The target is the organic solvent tolerance-like N-terminal domain-containing protein from an unclassified Arcobacter.

Target sequence: MMKYLISLLIITALFSQAKETPKNQLIIDAEQFEAHDNKGLSIFTGNVKMTRVKDKLDSDILEVYMTPLKKGASKQKRVVLKYIAIGNVSFEIFTKGKHYKGRGEKVIYKPTILEYEIIGKGSIKELTEDKTLIGDRIILNQTTGESKVSGNKNKPVRFIMQIESK

Starting minibinder sequence: SEDEISEEEREEAEKLIEEAEKEIEENPDADENKILQEYVKKLQEVAEKYESKYAAYYIFRLFFNLGRGGTVTLTGKRYRLVIPLELQ

Co-folded model of the target and the binder:
Amino acid sequence: MMKYLISLLIITALFSQAKETPKNQLIIDAEQFEAHDNKGLSIFTGNVKMTRVKDKLDSDILEVYMTPLKKGASKQKRVVLKYIAIGNVSFEIFTKGKHYKGRGEKVIYKPTILEYEIIGKGSIKELTEDKTLIGDRIILNQTTGESKVSGNKNKPVRFIMQIESK
Amino acid sequence: SEDEISEEEREEAEKLIEEAEKEIEENPDADENKILQEYVKKLQEVAEKYESKYAAYYIFRLFFNLGRGGTVTLTGKRYRLVIPLELQ
Repeated sequence: MMKYLISLLIITALFSQAKETPKNQLIIDAEQFEAHDNKGLSIFTGNVKMTRVKDKLDSDILEVYMTPLKKGASKQKRVVLKYIAIGNVSFEIFTKGKHYKGRGEKVIYKPTILEYEIIGKGSIKELTEDKTLIGDRIILNQTTGESKVSGNKNKPVRFIMQIESK
Repeated sequence: SEDEISEEEREEAEKLIEEAEKEIEENPDADENKILQEYVKKLQEVAEKYESKYAAYYIFRLFFNLGRGGTVTLTGKRYRLVIPLELQ
């Protein structure tokens, strides 16, 4: 099997997508980069900023987990399995006509199911209707816009909304 | 804009990645990790020549395509990586 043909297609696709920066490309900026290729792991450290269109996330550390590369494989589809943001995490996302801002100590994003999990002193605010959810563990589904809270029984969930006055 | 890769820088980086692929394929008895680390150096030099933040991106692409088991650390500057849609 000719590896050159497969490799050329992969290289060309990656460069072509870098030229089309404003679309659904995810841009990660940081002060340190580590690549651990046989683990499928990239680690960004230091004032990390991650952006996609209007969506933003800031953190101290960002881990990117990709499908591990198998030795000897000439063809292998690789995708990002999850992103893990750690330390002073804040984010802003737009989905289903809604505008969310959130924070936590750790945020896990799984792009295959479009799900955010906020862990540790989590809060998320929906800015259109001024609703706030506070909890130790919050799950937000980007496709539906639904939020769920799960956590331990010693840390109560708080839901804050404005009560319309008439 | 200041965040775009210039045509000249992109062409130099692409050529280096293609050369690395060729060198590995044409030298099946060679130490592939040694070849990859020499091209990591060359790609860092391209980014430095153009005062570019894309060294991490070039190394990501090198390892993504050739993936022979390696570790690289970049520090001392601010770095940018672009993850395309089909990987997300």

All structures and binding effects described here were predicted by computation, and none was measured in a laboratory.

The first mutant changed alanine 56 to tryptophan in the binder's third helix, where the alanine rested against the target's Phe33. Predicted affinity fell sharply, and the mutant could not be placed reliably on the target. Probably a space that suited a methyl group had no room for an indole ring. The starting design remained the template, the best design so far and the basis for the next mutation.

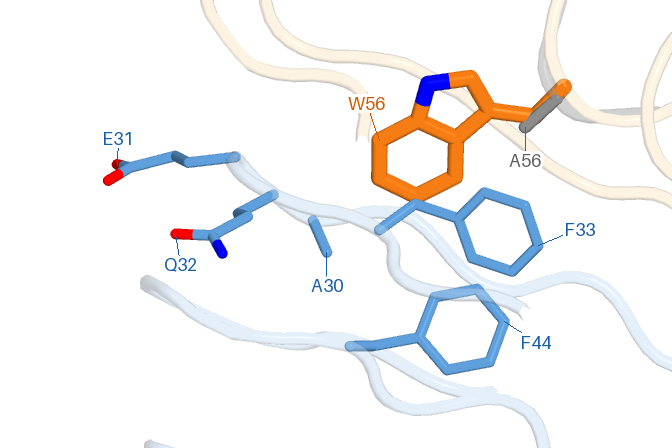
Alanine 56 to tryptophan near the target's Phe33 and Phe44, with the old side chain in gray, the new one in orange and target residues in blue. Throughout, dashed lines are the polar contacts of just the one model drawn; the discussion ignores those that don't recur across predictions.

In the binder's C-terminal loop, leucine 85 to methionine replaced a side chain that lay against the target's Asn24. The predicted effect was neutral, and the template kept its leucine. Methionine leaned on the same asparagine, so exchanging one nonpolar side chain for another apparently offered this polar neighbour nothing new.

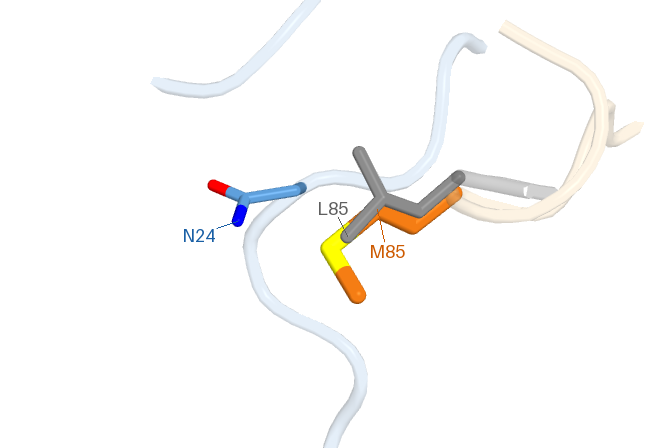
Leucine 85 to methionine beside the target's Asn24.

Leucine 74 to methionine made the same exchange in the binder's first strand. This leucine both paired its backbone with the target's Phe33 and packed against that residue. The modelled interaction became much weaker, with no dependable bound arrangement, and the mutation was dropped. The branched shape of leucine may hold this stretch against Phe33 in a way that the more flexible methionine could not.

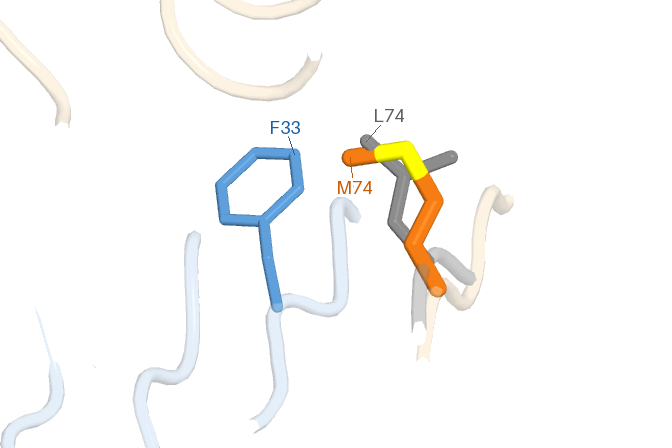
Leucine 74 to methionine next to the target's Phe33.

The next mutation, glutamate 14 to serine, fell in the binder's first helix, at a position with no lasting contact with the target. The mutant scored about level with the template and was not retained. Serine found no steady partner either, although the binder shifted on the target and its Leu85 came against the target's Gln25. The position seemed to contribute little to the interface.

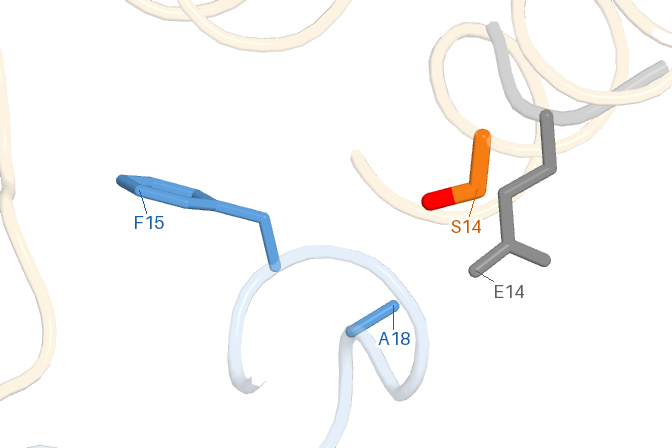
Glutamate 14 to serine, shown with the target's Phe15 and Ala18.

Back in the binder's third helix, phenylalanine 60 to leucine altered a residue seated on the target's Met66. The modelled interface deteriorated severely, leaving no trustworthy complex to inspect, and the phenylalanine stayed. Aromatic rings pack well against methionine, and leucine, though also hydrophobic, probably lacked the reach and flat face to cover this patch.

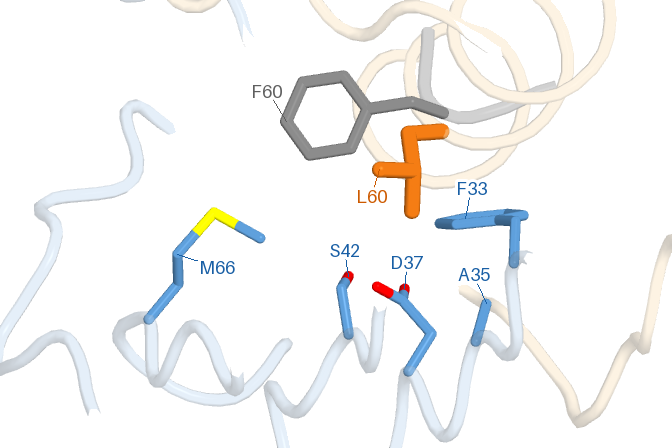
Phenylalanine 60 to leucine among the target's Phe33, Ala35 and Met66.

At the binder's C-terminus, glutamine 88 to methionine replaced a residue that hydrogen-bonded to the target's Arg52. Predicted affinity was essentially unchanged, so the template stood. Methionine gave up that bond and settled against the target's Leu26, which suggests that a polar contact had been traded for a hydrophobic one of similar worth.

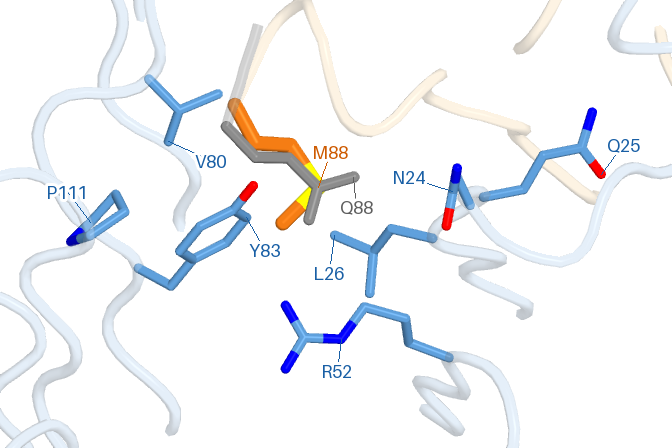
Glutamine 88 to methionine, with target residues including Leu26 and Arg52.

Arginine 68 to phenylalanine lay in the loop between the binder's third helix and first strand, where the arginine only grazed the target's Asp37 and Lys71. The modelled interaction got stronger, and this mutant became the template. The backbone of Phe68 hydrogen-bonded to the target's Asp37 and to the backbone of its Asn38, while the binder's Gly70 lost its backbone pairing with Asp37. Since the new bonds came from the main chain, the ring may have helped indirectly, by favoring a different loop shape. Removing a positive charge near the target's Lys71 may also have contributed.

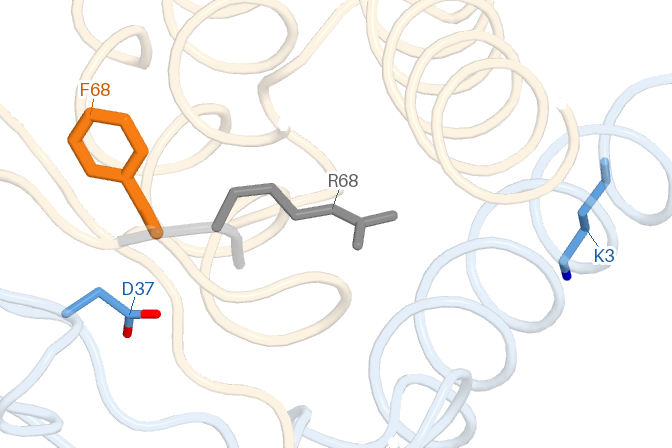
Arginine 68 to phenylalanine, shown with the target's Asp37 and Lys3.

On the template carrying Phe68, glycine 76 to asparagine added a side chain to the loop joining the binder's two strands. The glycine had made only glancing contact with the target's Glu31. The predicted effect was strongly negative, no convincing complex emerged, and the glycine was kept. So faint a contact does not explain the loss, but the loop may need glycine's backbone freedom to line up both strands.

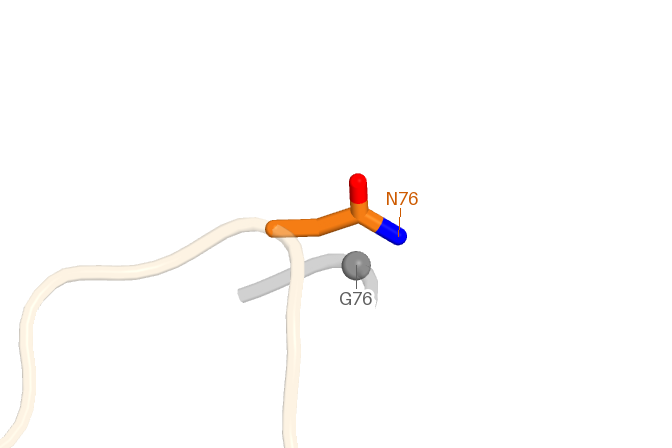
Glycine 76 to asparagine, with no target residue near enough to be drawn.

Just past the binder's second strand, proline 84 to serine changed a residue that brushed the target's Asn24 and Gln25. This mutant scored far below the template and was discarded, its position on the target uncertain. Direct contacts again offered little explanation. Proline restricts the backbone, and it may have steadied the end of the strand and the path of the tail beyond it.

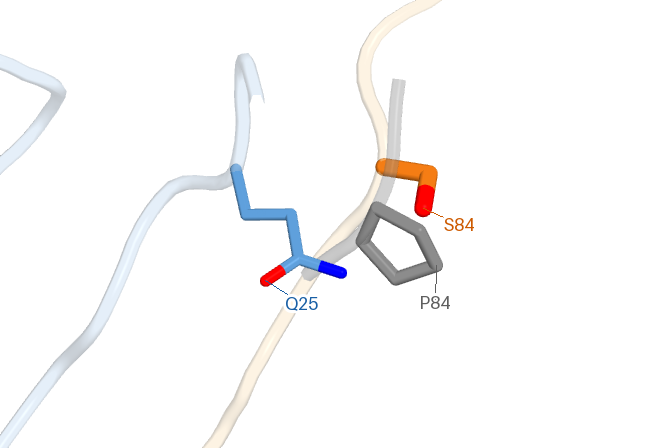
Proline 84 to serine, overlaid on the template's pose near the target's Gln25.

Within the second strand, arginine 80 to asparagine replaced a binder residue that lay across the target's Ile27 and Asp29 and formed a salt bridge with the aspartate. Predicted affinity dropped steeply, with no well-defined binding mode, and the template was unchanged. Asparagine is short and neutral, so it probably forfeited both the charge pairing and the packing supplied by arginine's long stem.

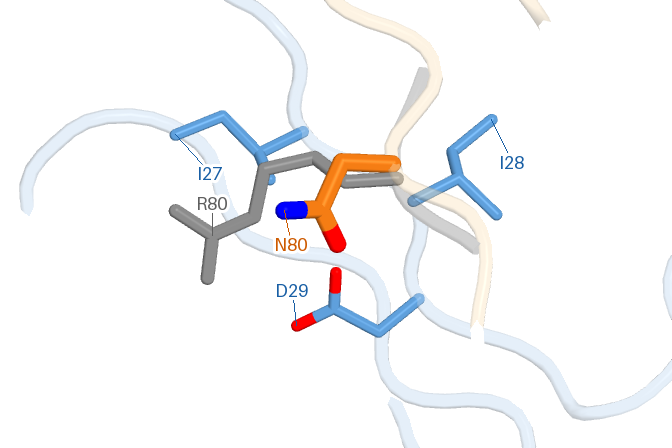
Arginine 80 to asparagine alongside the target's Ile27, Ile28 and Asp29.

Phenylalanine 68 to lysine returned to the binder loop residue whose backbone bonded to the target's Asp37 and Asn38. The modelled interaction got weaker, and Phe68 stayed in the template. Lysine kept the bond to Asp37, lost the one to Asn38 and lay against the target's Lys71, bringing two positive charges together. Elsewhere the binder's Glu32 gained a salt bridge with Lys71, and its Gly69 and Gly70 made backbone hydrogen bonds to Asp37, yet these did not compensate. Both arginine and lysine had now fared worse than phenylalanine, consistent with charge repulsion or with a loop shape less suited to reaching Asn38.

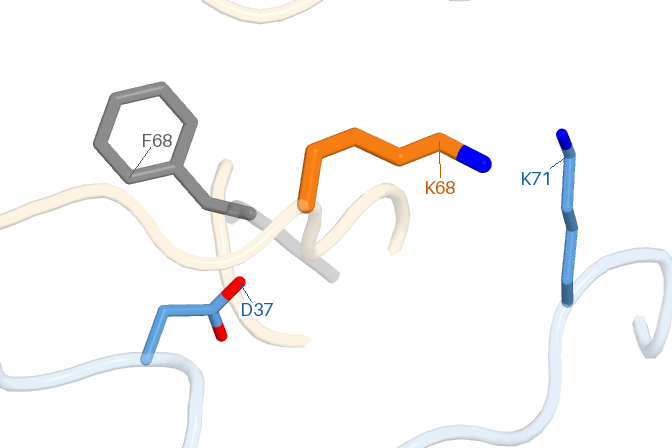
Phenylalanine 68 to lysine with the target's Asp37 and Lys71.

Further along that binder loop, glycine 70 to tryptophan changed a residue in light contact with the target's Ala35, His36 and Asp37. The modelled interface deteriorated badly, and the mutant, lacking any credible placement, was set aside. The loop may require a conformation that glycine adopts easily, or it may have been unable to accommodate so large a side chain.

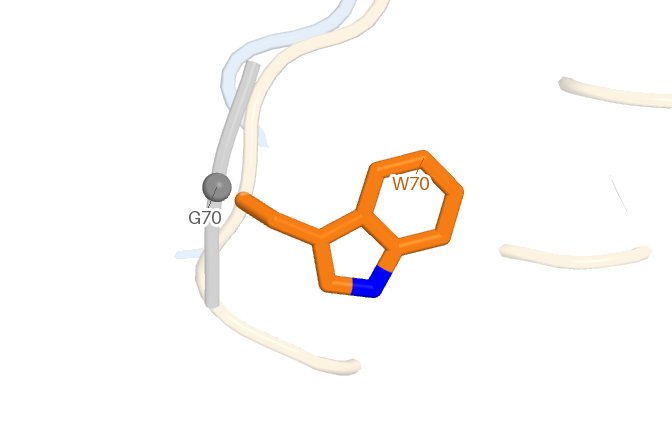
Glycine 70 to tryptophan, overlaid on the template's pose, with no target residue close enough to show.

Leucine 74 to glutamine put a polar side chain at the first-strand position that paired with and packed against the target's Phe33. The predicted effect was heavily negative, with no reliable complex, and leucine was retained. An amide is probably a poor substitute for hydrocarbon beside this ring. Because nonpolar methionine had also done badly on the earlier template, the site seemed to depend on shape as well as hydrophobicity.

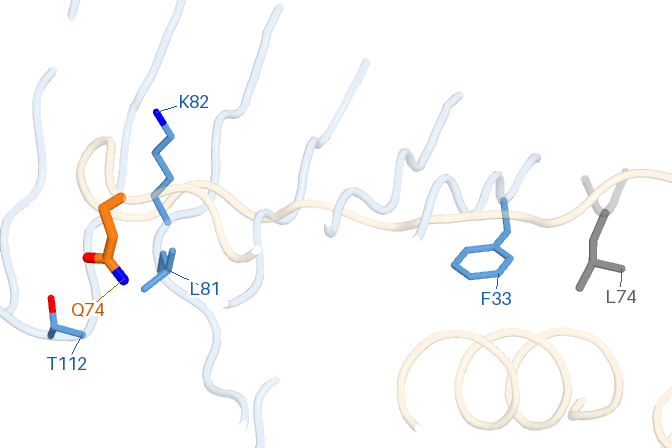
Leucine 74 to glutamine, overlaid on the template's pose, with target residues including Phe33 and Leu81.

Valine 82 to isoleucine added one carbon to a side chain in the binder's second strand that rested on the target's Gln25. Predicted affinity rose, and Ile82 joined Phe68 in the template. Isoleucine kept the same partner, while the binder's Gln88 picked up a contact with the target's Pro111. Both side chains are beta-branched and suit a strand, so the larger may simply have covered Gln25 a little better, though the contacts alone do not settle the cause.

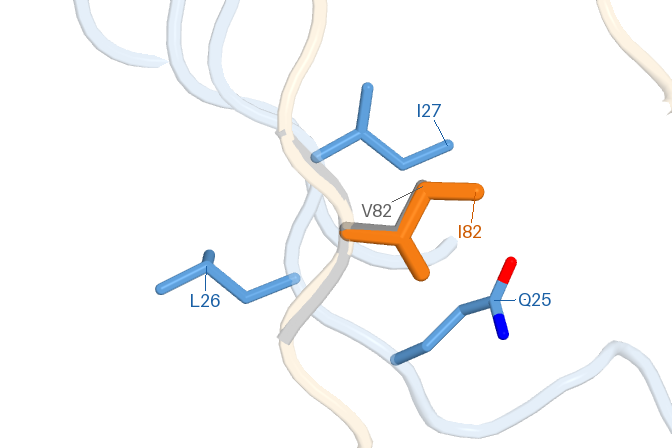
Valine 82 to isoleucine beside the target's Gln25, Leu26 and Ile27.

Leucine 85 to glutamate introduced a charge into the binder's tail, where the leucine by now both lay against the target's Asn24 and shared a backbone hydrogen bond with it. The modelled interaction became much stronger, and this mutant took over as the template. Glutamate stayed against Asn24 and made a different hydrogen bond to it in place of the backbone pairing. The binder's Ile83 gained packing with the target's Ile28, and its Gln88 left the target's Pro111 and bonded to the backbone of Asn24. Given that methionine had made no difference here, a side chain that accepts hydrogen bonds well probably suited this polar site and helped seat the neighbouring residues.

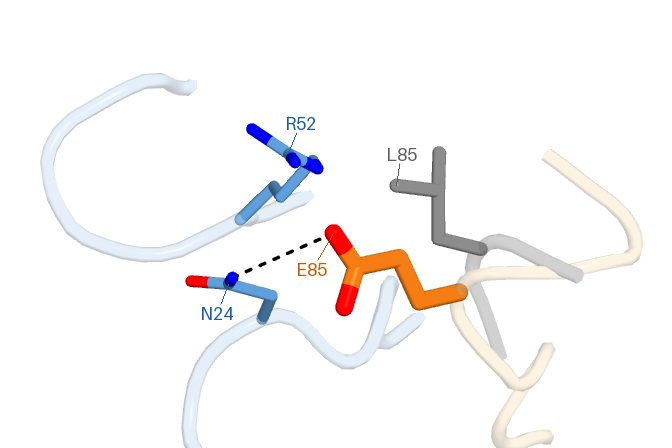
Leucine 85 to glutamate near the target's Asn24 and Arg52.

Arginine 80 to histidine again changed the binder residue that stretched over the target's Ile27 and formed a salt bridge with its Asp29. The mutant scored far below the template, gave no clear bound arrangement and was not carried forward. Like asparagine, histidine is shorter than arginine, and it is mostly uncharged at neutral pH. Both results pointed to a need for reach, positive charge or both.

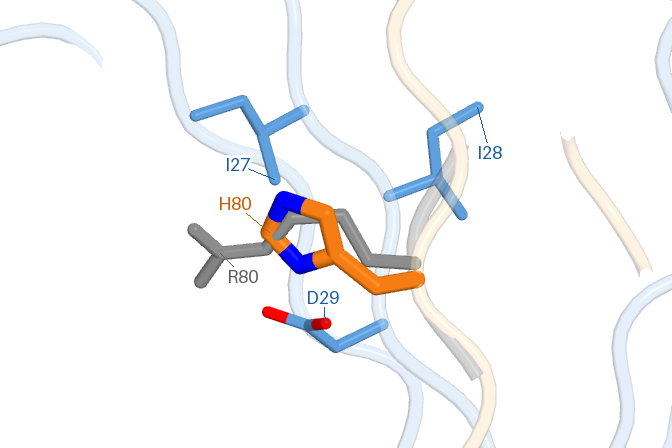
Arginine 80 to histidine with the target's Ile27, Ile28 and Asp29.

The best design overall combined arginine 68 to phenylalanine, valine 82 to isoleucine and leucine 85 to glutamate. Its predicted affinity was far above that of the starting design, and its interface was modelled with confidence.

Final sequence: SEDEISEEEREEAEKLIEEAEKEIEENPDADENKILQEYVKKLQEVAEKYESKYAAYYIFRLFFNLGFGGTVTLTGKRYRLIIPEELQ

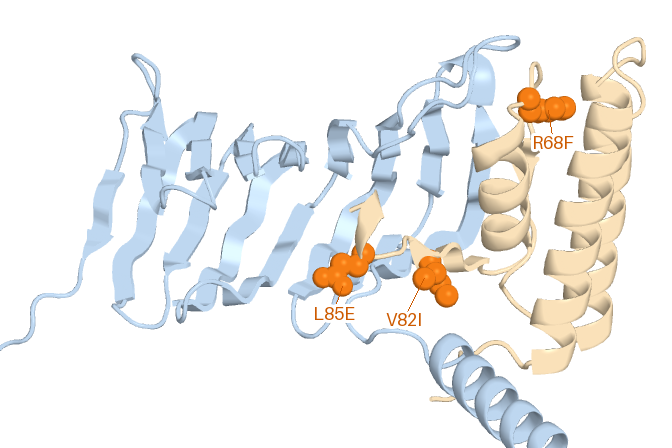
The whole final complex, with the target in pale blue, the binder in pale orange and the side chains of Phe68, Ile82 and Glu85 as orange spheres.

Taken together, the predictions favored a binder that paired its backbone with the target's strands. Binder Val72 and Leu74 bonded to target Ala35 and Phe33, and binder Tyr79, Leu81 and Ile83 to target Ala30, Ile28 and Leu26, although of these binder residues only Leu74 was mutated. Around that framework they favored closely fitted hydrophobic side chains: a small one at binder position 56 and leucine at 74 against the target's Phe33, and an aromatic ring at 60 against its Met66. They also preferred a long, positive arginine at 80 for the target's Asp29, isoleucine over valine at 82 on its Gln25, a hydrogen-bonding glutamate at 85 for its Asn24, and phenylalanine at 68, with the backbone there engaging its Asp37 and Asn38.

Binder positions 14 and 88 tolerated the one substitution each received. The predictions argued against great bulk at 56, a smaller aliphatic residue at 60, a flexible or polar replacement at 74, a shorter neutral residue at 80, and a positive charge at 68 near the target's Lys71. They also favored keeping the binder's Gly70, Gly76 and Pro84, which hardly contacted the target but probably shaped the loops that held the interface in place.